# Designing a minibinder for a PilZ domain-containing protein

An arginine, the second of two in a row, sits midway along a highly charged loop in a PilZ domain-containing protein from Rhodospirillales. That protein, possibly represented here by a single domain, is the target, and its site also takes in an N-terminal helix and several strands. All the structures and outcomes below are model predictions, and none comes from an experiment.

Target sequence: MIKNLLDKLFGKKEIRREGREFGVIGTVAVNNIDYSLDNWSSSGYAITGYDGPLRRGDHVDIHFRLELDGGALEFDCKSIIVRIEPDKETMAGVFVEMSPETRILIANYFDS

Starting binder, a 79-residue miniprotein: QRKRYRWLIFKLESKEEAREIIEELLEIAEEEPIEVDGKYYFSFEGEDGDYLITADKEPVDDPDYGPSAYLVEILIKEN

Folding the sequences together gives this model.
């Protein structure tokens, strides 16, 4: 049970909800197949409709695209898969080995 | 569209507390956690939804929580 862990954590004061975006329009291409972006942060992403063969701990190259007014935030990155929920068709991954240029792109987006 | 997520971030008081939290998560984990860049990623199913918990093993410099912080992030996709 995680109830004891949650009780320990809820005794803390600092709860922040910035830096992760939900309800966005975008895609993540995994093995050249586009999946709908569900939420993301500067460290990772989650997609829906995933029924592919990858598993937790797998490494994959991805193409990330977030739709913006008048353009897109787009980049290629390596990713490690941290969660797969086959019955809900969801997958979550983290960005790894991110280029300095991409790090700046993302930082500027969240600072705006 | 209606959000179905709960998202919480907690700042831990010390490296010792971070170790304790990680040990508790290791005891309840359904699968071995994934470690990336000094963070552990734990996933499991709860009665209220699916949990992804990120715990800092190594300190991070956070714009809001300050330098050398240890954070726990809890993302719950509600049923």
């Amino acid at each position: 049970m995680i109830k004891n862990l949650l009780d320990k954590l809820f005794g803390k004061k600092e709860i922040r909800r910035e830096g992760r975006e939900f309800g966005v329009i975008g895609t993540v291409a995994v093995n050249n197949i586009d999946y709908s972006l569900d939420n993301w942060s500067s460290s990772g992403y989650a997609i829906t409709g995933y029924d592919g063969p990858l598993r937790r701990g797998d490494h994959v190259d991805i193409h990330f695209r977030l739709e913006l007014d008048g353009g897109a935030l787009e980049f290629d990155c390596k990713s490690i898969i941290v969660r797969i929920e086959p019955d809900k068709e969801t997958m979550a991954g983290v960005f790894v080995e991110m280029s300095p240029e991409t790090r700046i792109l993302i930082a500027n987006y969240f600072d705006s | 569209q209606r959000k179905r997520y709960r998202w919480l971030i907690f700042k831990l008081e010390s490296k010792e507390e971070a170790r304790e939290i990680i040990e508790e998560l290791l005891e309840i984990a359904e699968e071995e956690p994934i470690e990336v860049d000094g963070k552990y990623y734990f996933s499991f199913e709860g009665e209220d939804g699916d949990y992804l918990i990120t715990a800092d093993k190594e300190p991070v410099d956070d714009p809001d929580y300050g330098p050398s912080a240890y954070l726990v992030e809890i993302l719950i996709k509600e049923n």

Each design applies its edits to the incumbent, the best design so far, and is compared with it. Edits always refer to binder positions.

## The strands along the target's charged loop

What does Leu71Phe do in the binder's fifth strand? It is predicted to boost binding, and the design becomes the incumbent. Leu71 has no lasting contact with the target, whereas Phe71 rests against the target's Ile15 and Arg17. The binder's Phe10 also picks up the target's Lys13 and Glu14. A flat ring can cover both a hydrophobic side chain and part of an arginine, so the likely benefit is a snugger fit against the loop.

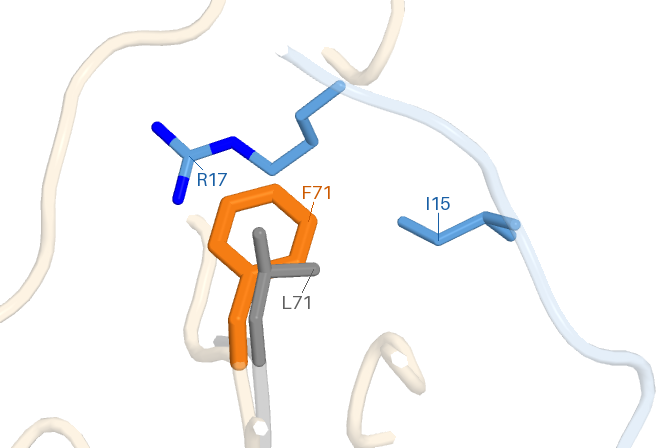
Leu71Phe beside the target's Ile15 and Arg17, with the old side chain in gray, the new one in orange and target residues in blue. Dashes in these pictures mark polar contacts in a single prediction; some don't hold up in repeat predictions, and the text doesn't count them.

How does Tyr5Val/Phe44Tyr, in the first and third strands, compare? This design is expected to be a weaker binder and is set aside. Tyr5 lies against the target's Phe22 and hydrogen-bonds to its Asp38 and Asn39. Valine keeps the Phe22 contact but has no hydroxyl for those bonds. Position 44 touches the target's Ile2 with either ring. The missing hydrogen bonds are a plausible cause, although burying a new hydroxyl at 44 could also carry a cost.

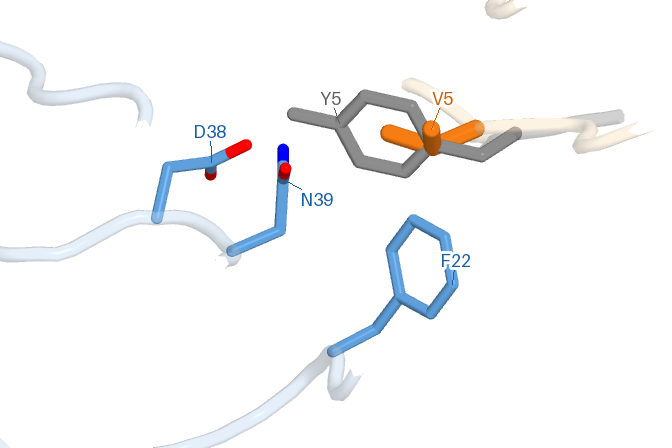
Tyr5Val with the target's Phe22, Asp38 and Asn39.

What follows from Lys11Arg/Glu73Gln, in the first and fifth strands? The pair is predicted to diminish binding sharply, so the incumbent stays. Position 11 only grazes the target's loop, whether it is lysine or arginine. Glu73, however, forms a salt bridge with the target's Arg20, and the neutral glutamine finds no stable partner. Losing that charge pair seems the likelier explanation, but the two edits are not tested apart.

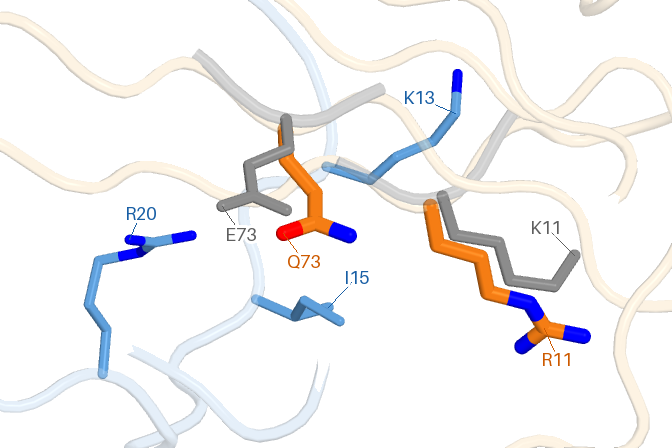
Lys11Arg/Glu73Gln with the target's Lys13, Ile15 and Arg20.

## The hydrophobic contacts of helix and sheet

What if Glu73Gln is instead combined with a helix edit, as Ile21Asn/Glu73Gln? The combination is expected to hurt greatly and is discarded. No reliable bound arrangement emerges, so only the old contacts can guide an explanation. Ile21 meets Leu5 in the target's N-terminal helix, and a polar asparagine is a poor partner for leucine. The design also gives up the charge that pairs with the target's Arg20, and either loss could matter.

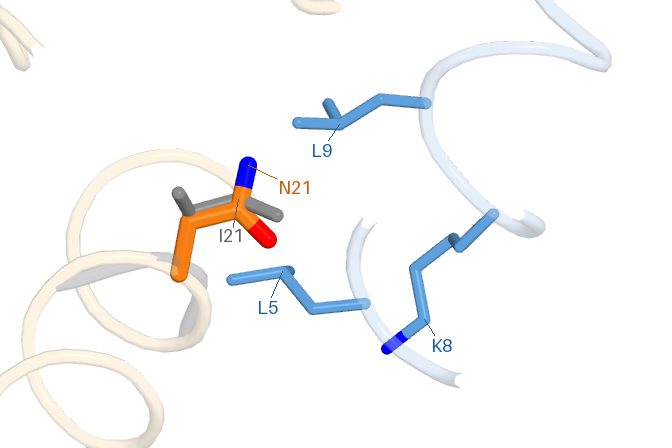
Ile21Asn laid onto the earlier design's pose, with the target's Leu5, Lys8 and Leu9.

How does the binder respond to Glu31Arg/Tyr41Ser, in a loop and the third strand? A much weaker binder is expected, and the incumbent is retained. Again the binder cannot be placed with confidence. Glu31 normally forms a salt bridge with the target's Arg56, which an arginine would tend to repel. Tyr41 covers the target's Val82 and Val94, a job for which serine is probably too small and polar. The blame cannot be divided from this design.

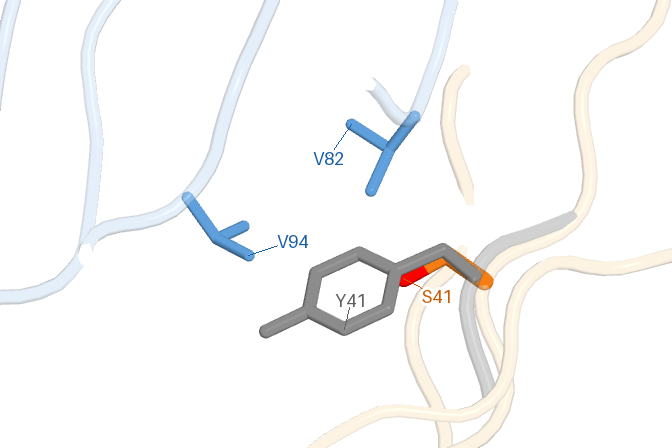
Tyr41Ser laid onto the earlier design's pose, with the target's Val82 and Val94.

What is the effect of Phe10Tyr/Ile34Val, in the first and second strands? Together the edits are predicted to boost binding, and both are carried forward. Tyr10 keeps the old ring's contacts with the target's Leu9, Lys12, Lys13 and Glu14, while letting go of the target's own Phe10. Val34 stays against the target's Arg56 and Val82 and adds Gly57. Nearby, the binder's Trp7 gains a backbone hydrogen bond to the target's Arg16. A hydroxyl may suit the polar surroundings of position 10, and a smaller side chain may settle closer at 34, but neither edit can claim the gain alone.

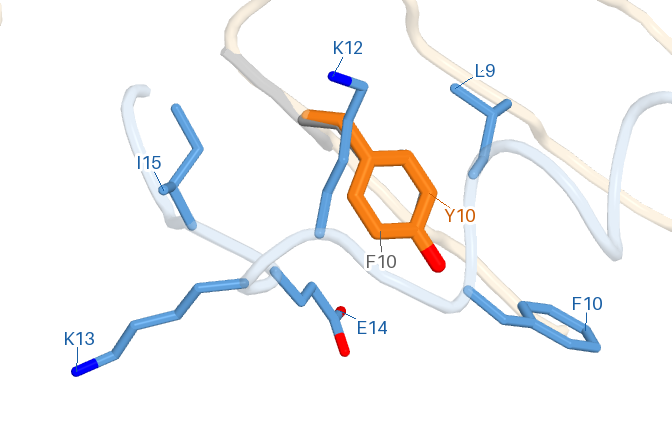
Phe10Tyr with the target's Leu9, Phe10, Lys12, Lys13, Glu14 and Ile15.

## The first strand and its neighbors

Where does Ile9Arg/Ser43Asn, in the first and third strands, leave the design? It is expected to hurt, and neither edit is kept. Like isoleucine, Arg9 pairs backbone to backbone with the target's Ile15 and lies against Ile15 and Arg17. It also hydrogen-bonds to the backbone of the target's Arg16. Asn43 keeps serine's contact with the target's Arg83 and adds hydrogen bonds to that residue and the Val82 backbone.

These additions do not explain the decline. The binder does lose Asp62's salt bridge to the target's Arg17 and Trp7's backbone bond to Arg16, so a positive charge may be unsettling an already arginine-rich stretch.

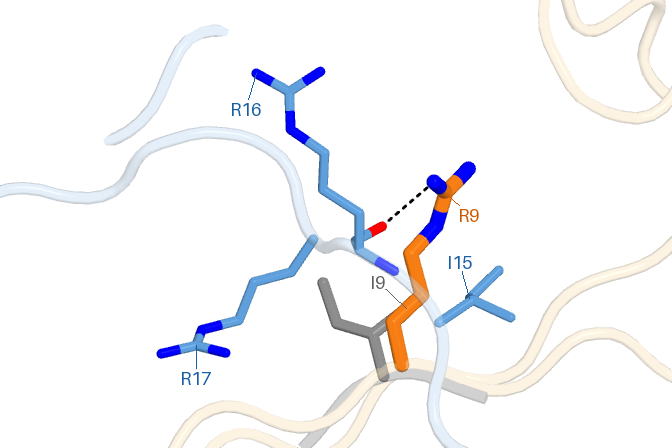
Ile9Arg with the target's Ile15, Arg16 and Arg17.

What about Ile9Glu/Lys77Arg, in the first and fifth strands? This design is expected to be a stronger binder and takes over as incumbent. Glu9 preserves isoleucine's backbone pairing and side-chain contacts, then adds a salt bridge to the target's Arg17 and a hydrogen bond to its backbone. Lys77 only brushes the target's Thr90, whereas Arg77 leans on it and forms a salt bridge with the target's Glu85, despite coming near the positive Lys88. Both edits supply a complementary charge, and either or both may account for the gain.

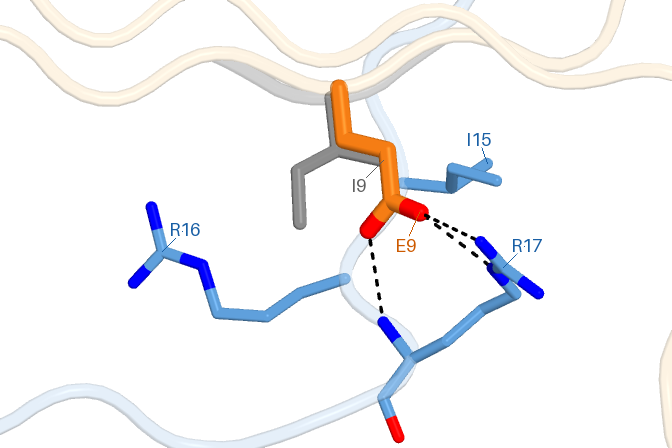
Ile9Glu with the target's Ile15, Arg16 and Arg17.

How does Tyr10Gln/Phe71Trp, which alters two rings facing the loop, turn out? Binding is predicted to diminish steeply, and the incumbent stands. Gln10 hydrogen-bonds to the target's backbone at Leu9, Lys12 and Lys13, but lacks tyrosine's close fit against Lys13 and Glu14. Trp71 keeps the target's Ile15 and trades Arg17 for Glu14 and Arg16. The binder's Glu9 and Tyr65 also stop resting against Arg17. The loop appears to sit differently, and the new hydrogen bonds seem not to compensate.

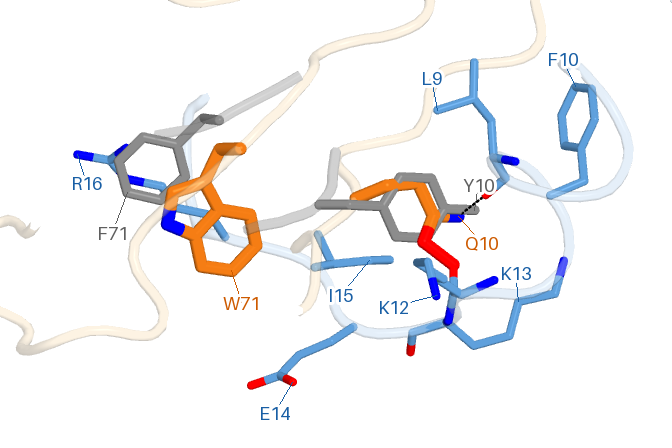
Tyr10Gln/Phe71Trp with the target's Leu9, Phe10 and Lys12 through Arg16.

What comes of Ile21Gly/Glu73Phe, in the helix and fifth strand? The edits are expected to hurt badly and are dropped. The modelled complex is too uncertain to show new contacts. Glycine removes the side chain that meets the target's Leu5 and tends to destabilize helices. Phenylalanine relieves Glu73's closeness to the target's Glu18 but cannot form its salt bridge with Arg20. Positions 21 and 73 both look sensitive, though neither is edited on its own.

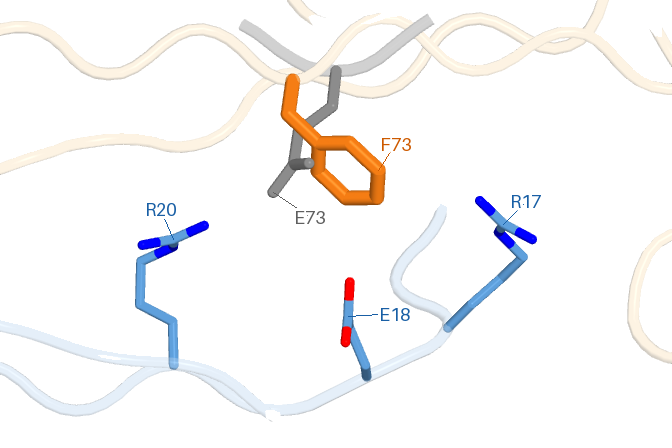
Glu73Phe laid onto the earlier design's pose, with the target's Arg17, Glu18 and Arg20.

What happens with Tyr5His/Tyr10Arg, both in the first strand? The result is expected to be a far weaker binder, so both tyrosines remain. His5 keeps the contact with the target's Phe22 and the hydrogen bond to Asp38, and adds one to Asn39. Arg10 holds only the target's Leu9, losing Lys12, Lys13 and Glu14, and the binder's Glu17 loses its salt bridge to Lys12. Position 10 is the more visible suspect, since a positive side chain replaces a ring beside target lysines, but a contribution from His5 cannot be excluded.

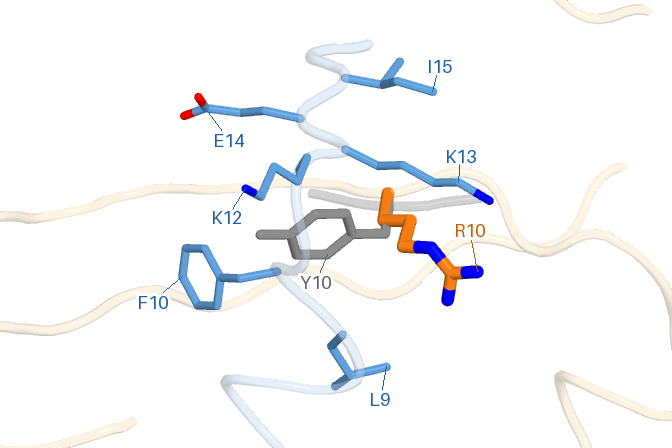
Tyr10Arg with the target's Leu9, Phe10, Lys12, Lys13, Glu14 and Ile15.

## The fifth and third strands

What does Phe71Tyr/Ile74Phe do within the fifth strand? It is predicted to diminish binding and is not adopted. Tyr71 meets the target's Ile15 and Arg17 just as phenylalanine does. Ile74 scarcely reaches the target's Leu6 and Leu9, whereas Phe74 presses against those residues as well as Ile2 and Leu5. This broader hydrophobic contact leaves the outcome unexplained. Crowding is one possibility, since the binder's Tyr10 slips off the target's Lys13 and its Asp62 loses the salt bridge to Arg17.

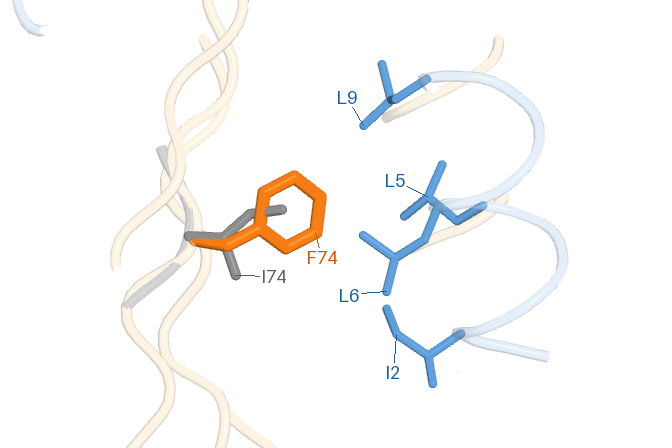
Ile74Phe with the target's Ile2, Leu5, Leu6 and Leu9.

How does Leu75Tyr, one step along that strand, fare? Even alone it is expected to hurt severely, and leucine stays. Leu75 nestles against the target's Arg20 and Phe22, while the tyrosine design yields no trustworthy complex. A longer, rigid side chain with a polar tip may simply not fit this space.

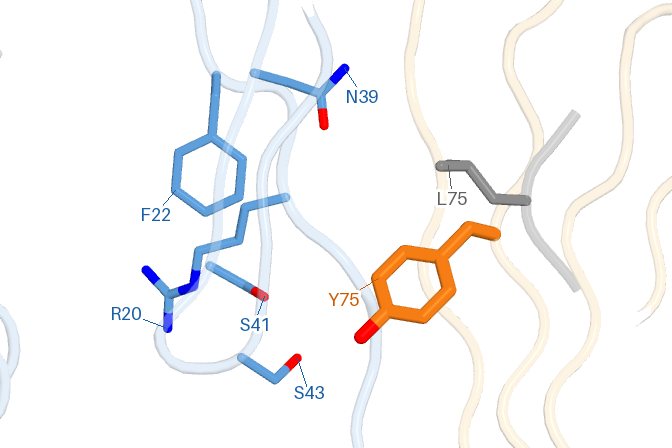
Leu75Tyr laid onto the earlier design's pose, with the target's Arg20, Phe22, Asn39, Ser41 and Ser43.

And Tyr41Leu, in the third strand? A large drop in binding is predicted, leaving the incumbent in place. Tyrosine's contact with the target's Val82 and Val94 gives way to a complex that cannot be modelled with confidence. Leucine is hydrophobic, so that property is apparently not enough. Taken with the earlier serine design, this suggests that the position needs the reach or flat shape of the ring.

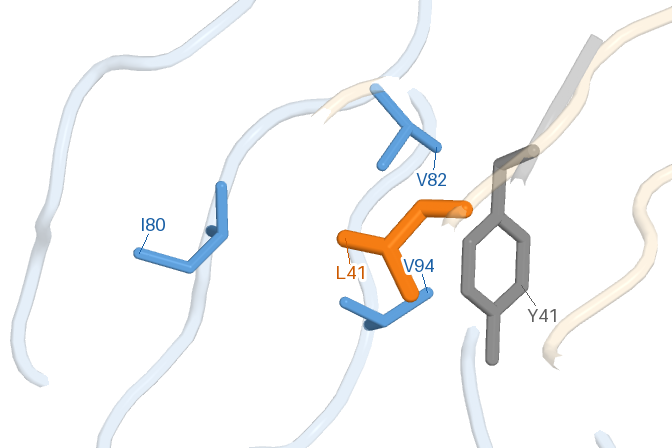
Tyr41Leu laid onto the earlier design's pose, with the target's Ile80, Val82 and Val94.

## The binder's N-terminal segment

What does Arg2Glu do in the binder's opening loop? Predicted binding is essentially unchanged, and the incumbent is kept. Neither side chain makes a persistent contact with the target, which is probably why reversing the charge matters so little.

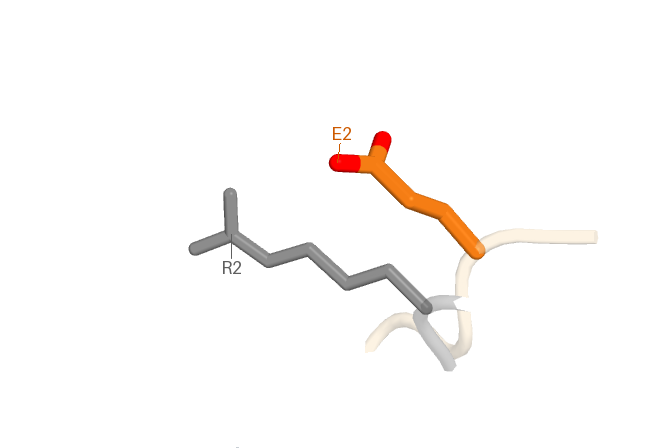
Arg2Glu, with no target residue close enough to be drawn.

How does Trp7Asp/Glu9Val, in the first strand, measure up? The design is expected to be a weaker binder and is passed over. Trp7 spreads across the target's Arg16, Glu18, Gly19 and Arg20, with a backbone hydrogen bond to Arg16. Asp7 exchanges all this for a salt bridge to Arg20 and contact with the target's Phe22. Val9 retains the backbone pairing with the target's Ile15 and rests against Ile15 and Arg17, but forfeits glutamate's salt bridge and hydrogen bond to Arg17. The new charge pair may not repay the combined losses.

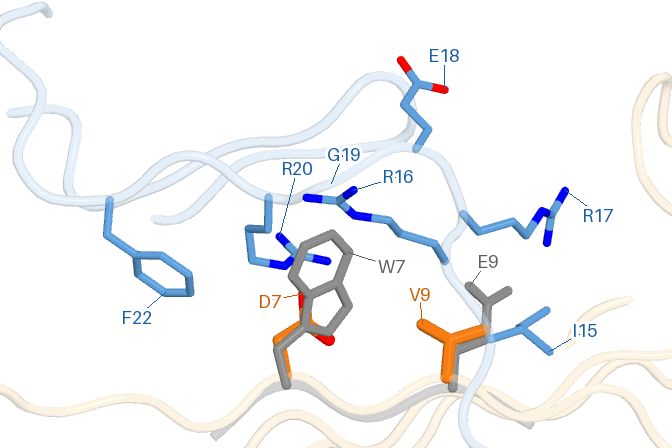
Trp7Asp/Glu9Val with the target's Ile15 through Arg20 and Phe22.

What results from Arg2Glu/Trp7Glu, in the opening loop and first strand? The pair is predicted to boost binding and becomes the incumbent. Glu2 still has no steady partner and makes little difference alone, so the credit most likely belongs to Trp7Glu. In place of tryptophan's broad cover, Glu7 lies against the target's Arg16, Arg20 and Phe22 and forms salt bridges with both arginines. The binder's Glu73 switches its salt bridge from Arg20 to Arg17. Glutamate's extra length may let it reach farther than aspartate, although the aspartate design also lacks Glu9, which clouds the comparison.

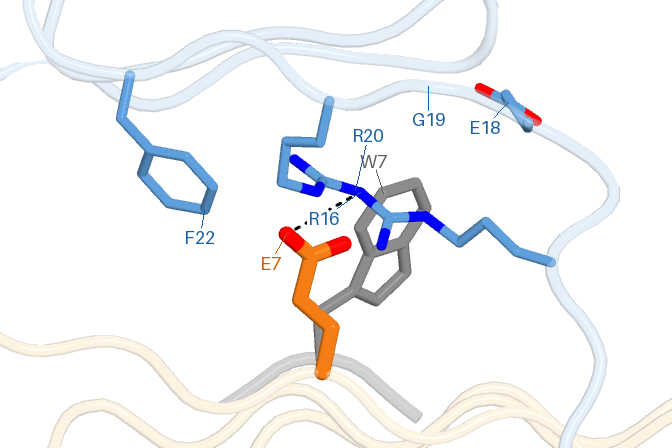
Trp7Glu with the target's Arg16, Glu18, Gly19, Arg20 and Phe22.

## What the target wants from a binder

The best design overall carries Arg2Glu/Trp7Glu/Ile9Glu/Phe10Tyr/Ile34Val/Leu71Phe/Lys77Arg. It is expected to be a much stronger binder than the starting design, and its interface is predicted with confidence.

Final binder: QEKRYRELEYKLESKEEAREIIEELLEIAEEEPVEVDGKYYFSFEGEDGDYLITADKEPVDDPDYGPSAYFVEILIREN

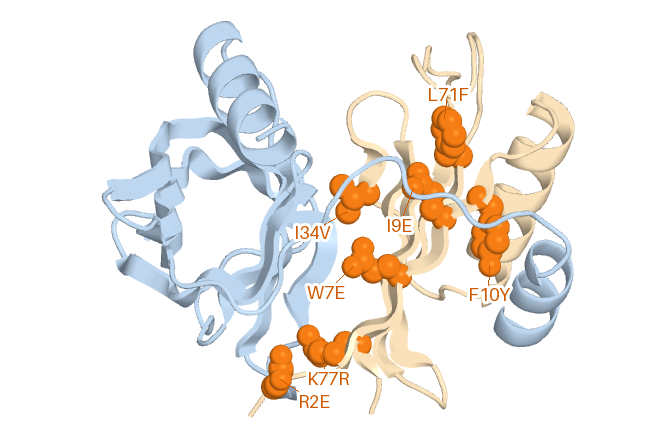
The whole final complex, with the target in pale blue, the binder in pale orange and side chains that differ from the start as orange spheres.

Along the target's Arg16, Arg17 and Arg20, the predictions favor glutamates at binder positions 7, 9 and 73, with the first strand pairing backbone to backbone with the target's Ile15. They also favor phenylalanine at 71 against the target's Ile15 and Arg17, tyrosine at 10 where its helix meets the loop, and tyrosine at 5 beside its Phe22 and Asp38.

Elsewhere, the favored design sets Tyr41 and Val34 against the valine patch on the target's strands, Ile21 against its Leu5 and Leu75 against its Arg20. Glu31 and Arg77 pair with the target's Arg56 and Glu85. Many of these preferences rest on paired edits and are correspondingly tentative.

The clearest predicted penalties come from replacing Tyr41 with leucine or Leu75 with tyrosine. Paired edits also argue against positive charge at 9, 10 or 31, removing the acid at 73, losing the hydrophobic side chain at 21, and adding bulk beyond phenylalanine at 71 or isoleucine at 74. Overall, the predictions favor acids that reach the target's arginines and hydrophobic side chains sized to their spaces, while extra contacts alone promise no gain.